User: The target is the abortive infection bacteriophage resistance protein from Pasteurellaceae.

Target sequence: MKPQKIWKSFQEQLDLLDERELVIEDKKNALGYLKKIGYYRLSGYLYSFRQIDEENPKNRLDNFISGSRFEDVKALYLFDKKLRQLALDALERIEIAL

Starting binder sequence: DEIDELKEYIKKLRKEARELKNLSKKEIDELEGRLKRAEKRLDDVEDKYKEEVKELPPQARKLAEKLYKKYLKAVDEYLDFIEEIIEKHKSQ

Predicted structure:
Amino acid sequence: MKPQKIWKSFQEQLDLLDERELVIEDKKNALGYLKKIGYYRLSGYLYSFRQIDEENPKNRLDNFISGSRFEDVKALYLFDKKLRQLALDALERIEIAL
Amino acid sequence: DEIDELKEYIKKLRKEARELKNLSKKEIDELEGRLKRAEKRLDDVEDKYKEEVKELPPQARKLAEKLYKKYLKAVDEYLDFIEEIIEKHKSQ
């Protein structure tokens, strides 16, 4: 089932990233990861790798910064997830009701 | 993003902490011990950040630093709130 009202398959989403020059070294693995996480969640991390429009610096272009890899986006996502879990662990030391 | 989920969790924790009433000295001492252990776990978070950030590509490192600072701030603000609760009960 596709997110939103736009009818794009996971493969079509992957093809769009490739067209925008995101380096995808292992397309099968990337497809699997896209299916697991979902494009909406991944898109927040993808945005950070998009080129800045120098004429309108508040905007991002559709194309990615040269040399950006799907694995870089994945690494950032996994880093964020790990950091969140460590923060939660710290908080859980106090959570217990007295 | 993941930080928003953490912030909602902290909001829940603050609500529960406000319901703490009439804490005994033993319970205050226990809470102080838990606060100290949580602060130590934040040292582990910093160590993990330093390890993991080195493995990131340069363009992701600034983003990772920004994320780390957001997590640290969110957790530190909660720990400060817990410390206030402890001090309030000690002044009784």
């Amino acid at each position: 089932m596709k997110p939103q009202k736009i009818w794009k398959s996971f493969q079509e989403q992957l093809d769009l990233l490739d067209e925008r020059e995101l380096v995808i070294e292992d397309k099968k693995n990337a497809l699997g990861y896209l299916k697991k996480i979902g494009y909406y969640r991944l898109s927040g991390y993808l945005y950070s790798f998009r080129q800045i429009d120098e004429e309108n610096p508040k905007n991002r272009l559709d194309n990615f910064i040269s040399g950006s890899r799907f694995e870089d986006v994945k690494a950032l996502y996994l880093f964020d997830k790990k950091l969140r879990q460590l923060a939660l662990d710290a908080l859980e030391r106090i959570e217990i009701a007295l | 993003d993941e930080i928003d989920e953490l912030k909602e969790y902290i909001k829940k924790l603050r609500k529960e902490a406000r319901e703490l009433k009439n804490l005994s000295k033993k319970e205050i001492d226990e809470l102080e011990g838990r606060l100290k252990r949580a602060e130590k776990r934040l040292d582990d978070v910093e160590d993990k950040y330093k390890e993991e950030v080195k493995e990131l590509p340069p363009q992701a490192r600034k983003l990772a630093e920004k994320l780390y600072k957001k997590y640290l701030k969110a957790v530190d603000e909660y720990l400060d709130f817990i410390e206030e609760i402890i001090e309030k009960h000690k002044s009784q």

Every structure and binding effect discussed here is a computational prediction, not a measurement.

What happens if the binder takes Leu13 to Asn, Glu27 to Lys, Glu52 to Phe and Ile82 to Asp?

Model: This design is predicted to bind far worse. In the starting baseline, binder Leu13 and Glu27 rest on target Leu91 and Leu98, and binder Glu52 forms a salt bridge with target Lys82. The variant cannot be placed reliably, so its contacts are unknown and no single swap takes the blame.

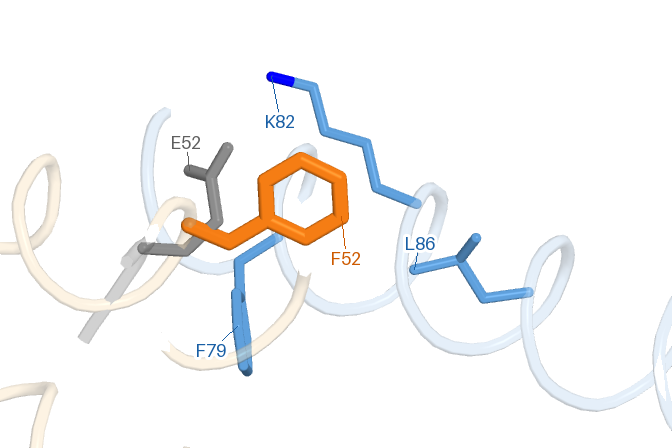
Binder Glu52 to Phe, with the old side chain gray, the new one orange, and target Phe79, Lys82 and Leu86 blue. Each close-up shows one of several predicted models, with close polar atoms joined by dashes; the text counts only contacts that most of the models share.

User: What about Leu35 to Glu with Ala64 to Tyr?

Model: A large predicted loss. Binder Leu35 grazes target Ile94, and Ala64, in the binder's third helix, sits against target Phe79. Added charge or bulk may not suit these hydrophobic spots, but there is no trustworthy pose to confirm it.

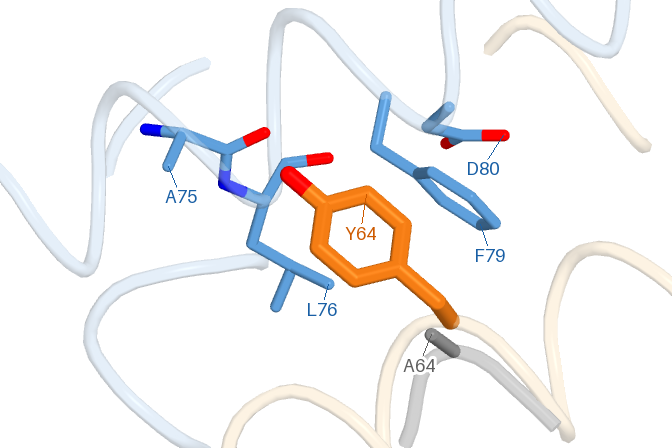
Binder Ala64 to Tyr, overlaid on the earlier design's pose, near target Leu76 and Phe79.

User: And Ile10 to Arg with Tyr71 to Glu?

Model: The pair is expected to hurt. Binder Tyr71 hydrogen-bonds to target Asp80, whereas glutamate loses that bonding and puts two negative charges together. Binder Arg10 also gives up isoleucine's contact with target Leu91. Either could contribute.

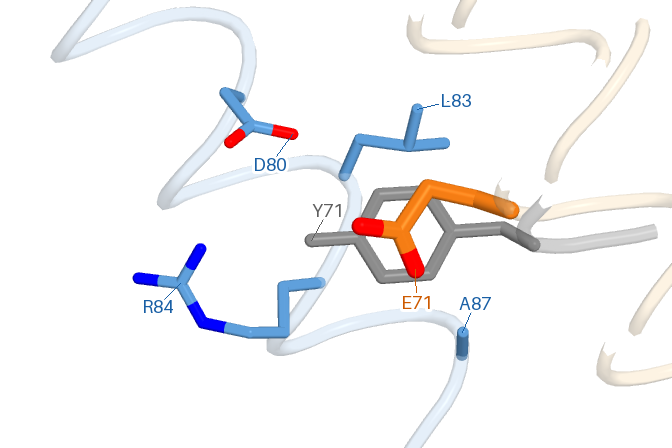
Binder Tyr71 to Glu beside target Asp80, Leu83 and Arg84.

User: How do Glu27 to Leu and Leu56 to Phe fare?

Model: They underperform badly in silico. Binder Glu27 touches target Leu98, while Leu56, in a binder loop, nestles against target Ala75 and Phe79. A rigid ring might crowd that spot, though the new arrangement is too uncertain to tell.

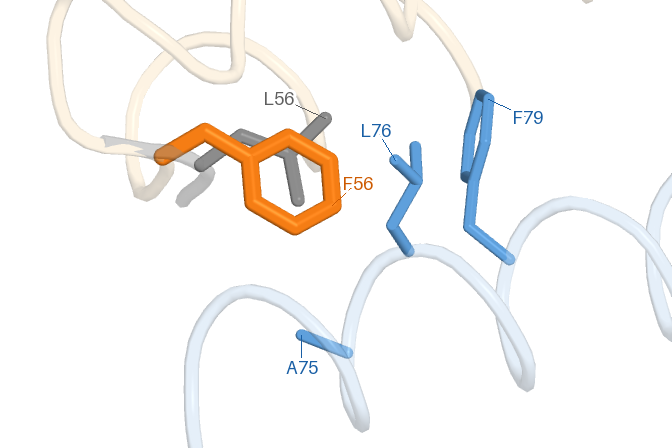
Binder Leu56 to Phe near target Ala75, Leu76 and Phe79.

User: What do Leu6 to Phe and Arg41 to Lys do?

Model: This design is predicted to bind better and becomes the baseline. In the binder's first helix, Phe6 keeps leucine's contacts with target Ala87 and Leu88 and also reaches Leu91. In the second, Lys41 trades a salt bridge with target Asp89 for one with Glu92 and escapes the like charge of target Arg93. Both broader packing and less repulsion may matter.

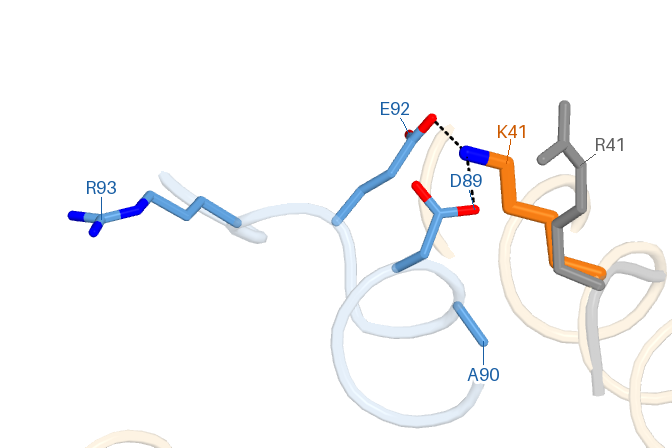
Binder Arg41 to Lys among target Asp89, Glu92 and Arg93.

User: What about Gln59 to Gly alone?

Model: It is a predicted gain and carries forward. Early in the binder's third helix, glutamine only brushes target Phe49, Asp72 and the loop from Ser66 to Ser68. Glycine withdraws from that loop. Shedding a polar group without a firm partner may help, and elsewhere binder Tyr9 regains target Leu91.

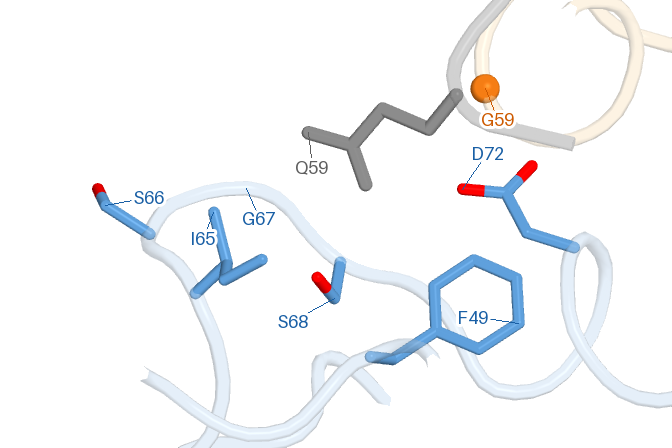
Binder Gln59 to Gly near target Phe49, Ser68 and Asp72.

User: How about Asp1 to Pro, Ala38 to His, Tyr71 to Trp and Ile82 to Asn?

Model: Together they are predicted to be harmful. Binder Pro1 gains contact with target Gly44 and Tyr45, and binder His38 bonds to the target backbone. However, binder Trp71 loses tyrosine's hydrogen bond to target Arg84, and polar Asn82 nearly lets go of target Ile94. Those losses may outweigh the additions.

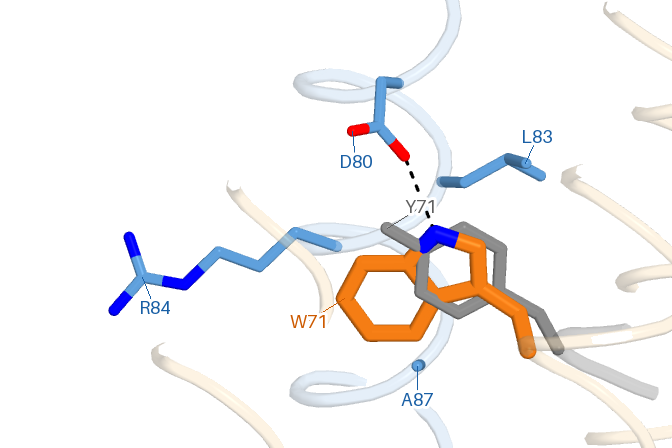
Binder Tyr71 to Trp with target Asp80, Arg84 and Ala87.

User: And Glu30 to Lys with Ala64 to Gly?

Model: This design outperforms the baseline in silico and replaces it. Binder position 30 has no lasting target contact either way. Gly64 eases off target Phe79, which binder Val53 now meets. A smaller residue may let its neighbors settle, but the contacts give no clear explanation.

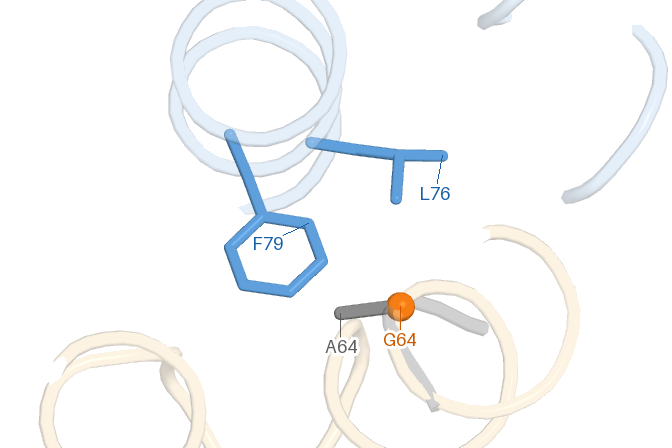
Binder Ala64 to Gly beside target Leu76 and Phe79.

User: What comes of Lys48 to Ile and Tyr49 to Phe?

Model: They are predicted to be harmless, with no gain, so the baseline stays. In the binder's second helix, Ile48 loosens contact with target Leu86, while the ring at 49 moves from target Phe79 to Leu83 and Leu86. Packing seems simply redistributed.

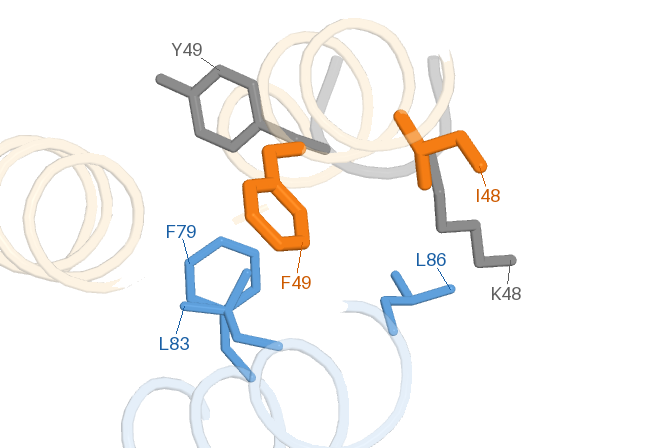
Binder Tyr49 to Phe and Lys48 to Ile near target Phe79, Leu83 and Leu86.

User: What about Phe6 to Tyr with Leu31 to Gly?

Model: Binding is predicted to be much worse. Binder Tyr6 keeps the ring's packing and adds a hydrogen bond to the backbone of target Ala87, but binder Gly31 largely loses target Ile94. Glycine may weaken the second helix, or burying the hydroxyl may be costly.

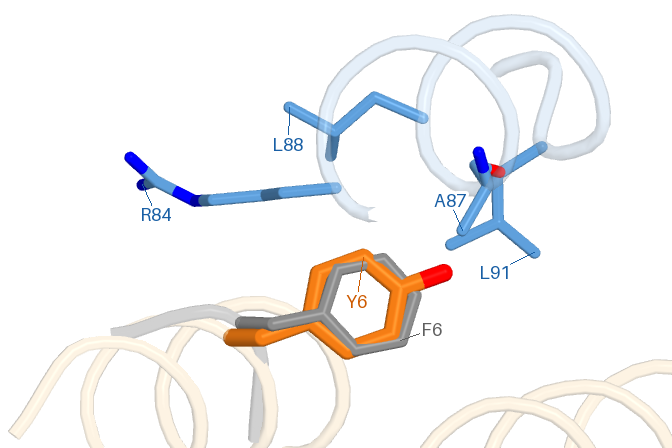
Binder Phe6 to Tyr by target Ala87, Leu88 and Leu91.

User: And Glu2 to Arg, Lys21 to Asp, Tyr49 to Trp and Ala60 to Lys?

Model: The set is expected to hurt greatly. Binder Glu2 forms salt bridges with target Arg41 and Arg84, so arginine plausibly turns attraction into repulsion. Binder Lys60 shifts from target Asp72 to Ser48 and Phe49, another possible cost. Binder Trp49 still meets target Phe79, and binder position 21 stays off the interface.

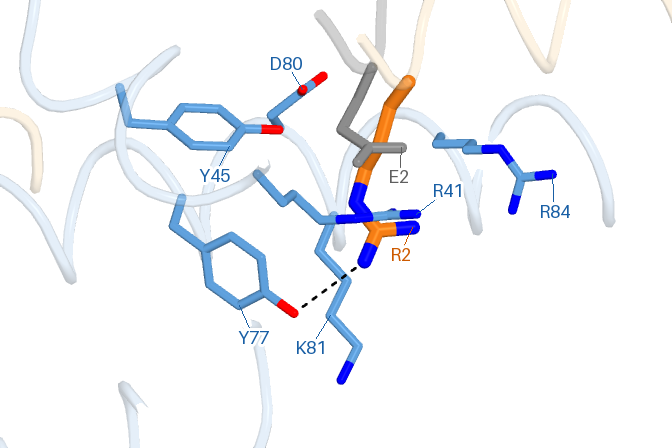
Binder Glu2 to Arg near target Arg41, Tyr77 and Arg84.

User: What does Tyr49 to Val do alone?

Model: Predicted binding is about the same, and the swap is not kept. Binder Val49 contacts target Leu83 in place of Phe79, suggesting that this position can do without a ring.

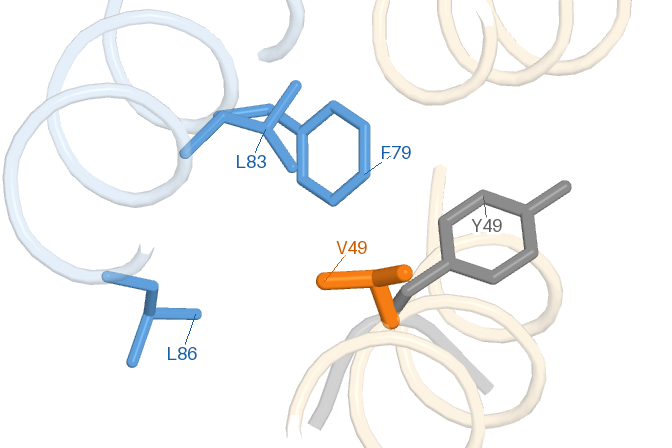
Binder Tyr49 to Val with target Phe79, Leu83 and Leu86.

User: And Gly59 to Met?

Model: It ties in silico, so glycine stays. Binder Met59 reaches target Ser68 and Asp72, but binder Ala60 loses Asp72 and binder Val53 loses target Phe79. The gains and losses may cancel.

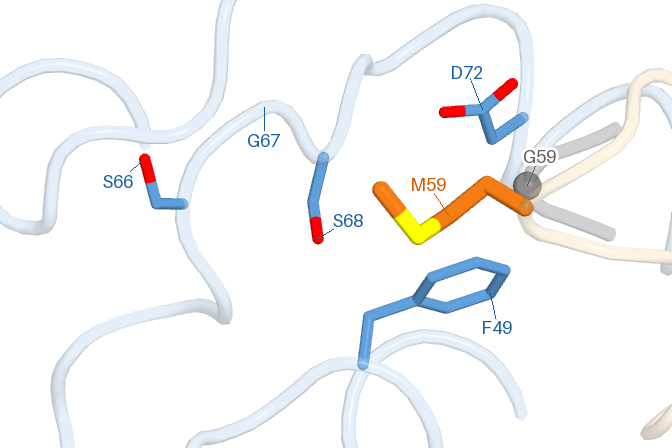
Binder Gly59 to Met near target Phe49, Ser68 and Asp72.

User: What if Gly59 to Met comes with Arg34 to Gly, Tyr78 to Phe and Ile82 to Val?

Model: That is a predicted gain, and all four enter the baseline. Binder Met59 lies against target Ile65, Ser68 and Asp72. Binder Phe78 keeps target Leu91 and adds Ile94, which binder Val82 still touches, while Gly34 gives up a salt bridge to target Glu92. Since methionine alone is neutral, the benefit seems to need something from the other swaps, perhaps closer hydrophobic packing.

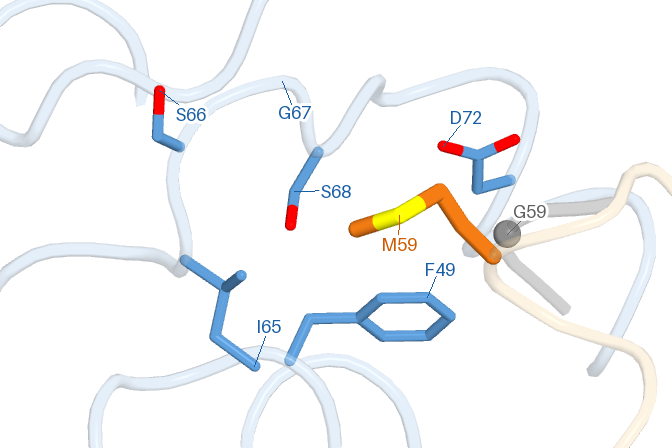
Binder Gly59 to Met with target Ile65, Ser68 and Asp72.

User: How about Leu13 to Ala, Lys30 to Gly, Arg37 to Lys and Met59 to Asp?

Model: The predicted loss is large. Binder Ala13 no longer reaches target Leu91 or Glu95, and binder Gly30 only skims target Ala97. Binder Asp59 replaces packing with a negative charge near target Asp72, while binder Lys37 retains target Arg93. Lost packing and repulsion are both plausible causes.

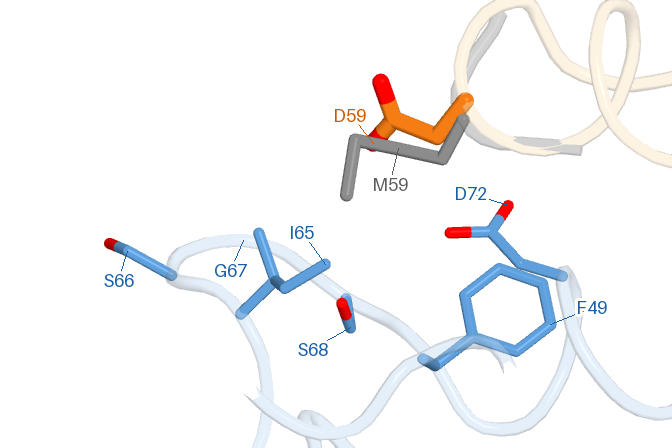
Binder Met59 to Asp beside target Ile65, Ser68 and Asp72.

User: What about Glu52 to Asp?

Model: It is predicted to be harmless but no better, leaving the baseline unchanged. The shorter binder side chain keeps target Phe79 and loses the salt bridge to Lys82, so that bridge looks dispensable.

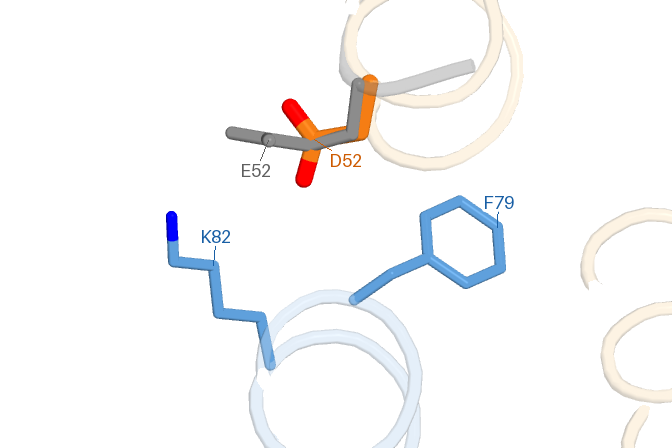
Binder Glu52 to Asp near target Phe79 and Lys82.

User: And Ala60 to Arg?

Model: This design is predicted to bind worse. Binder Ala60 hardly meets the target, whereas arginine bonds to the backbone of target Ser48 and leans on Phe49. Meanwhile binder Met59 loses target Ser68 and Asp72, and binder Pro57 loses target Ala75. The long side chain probably displaces its neighbors.

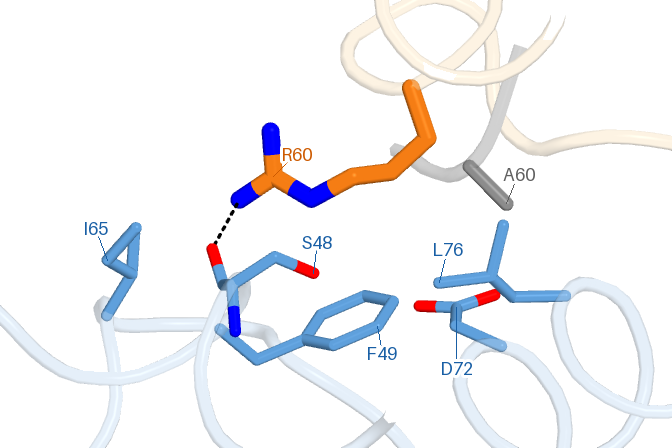
Binder Ala60 to Arg by target Ser48, Phe49 and Asp72.

User: How do Val45 to Asn and Phe78 to Met fare?

Model: They perform about like the baseline in silico and are not adopted. Binder Asn45 stays on target Leu86 and adds a hydrogen bond to its backbone, while binder Met78 keeps target Leu91 but loses Ile94. The effects may be small or offsetting.

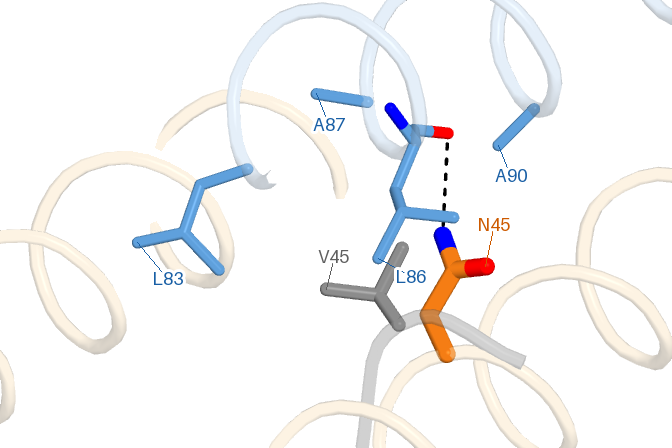
Binder Val45 to Asn near target Leu83, Leu86 and Ala90.

User: Which design comes out best, and what does this target want?

Model: The best carries Leu6 to Phe, Glu30 to Lys, Arg34 to Gly, Arg41 to Lys, Gln59 to Met, Ala64 to Gly, Tyr78 to Phe and Ile82 to Val. It is predicted to bind far better than the start, with a confidently modelled interface.

Final sequence: DEIDEFKEYIKKLRKEARELKNLSKKEIDKLEGGLKRAEKKLDDVEDKYKEEVKELPPMARKLGEKLYKKYLKAVDEFLDFVEEIIEKHKSQ

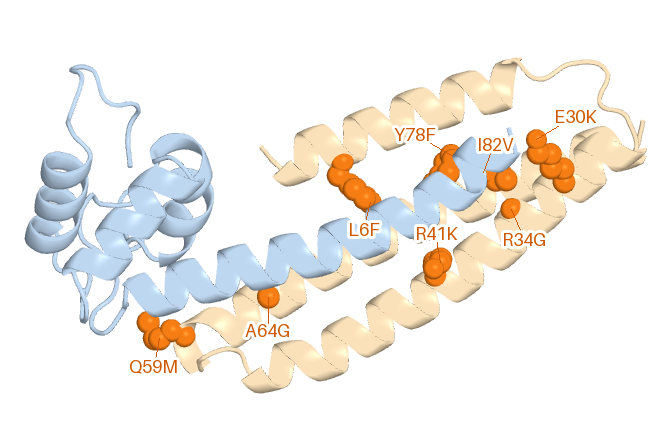
The final complex, with the target pale blue, the binder pale orange and side chains that differ from the start as orange spheres.

The predictions favor hydrophobic cover for target Leu88, Leu91 and Ile94, supplied by binder Phe6, Tyr9, Ile10, Leu13, Phe78 and Val82. They also favor an acid at binder position 2, facing target Arg41 and Arg84, and tyrosine at binder 71, bonding to target Asp80 and Arg84. The better designs keep binder positions 60 and 64 small, with glycine or methionine at 59. Binder position 49 tolerates phenylalanine or valine, and 52 a shorter acid.

The predictions disfavor like charges near target Arg41, Arg84, Asp72 or Asp80, extra bulk at binder positions 56, 60 and 64, and polar or very small replacements at binder 10, 13, 31 and 82. Of these warnings, only the one for position 60 rests on an isolated swap; the rest are inferred from combinations.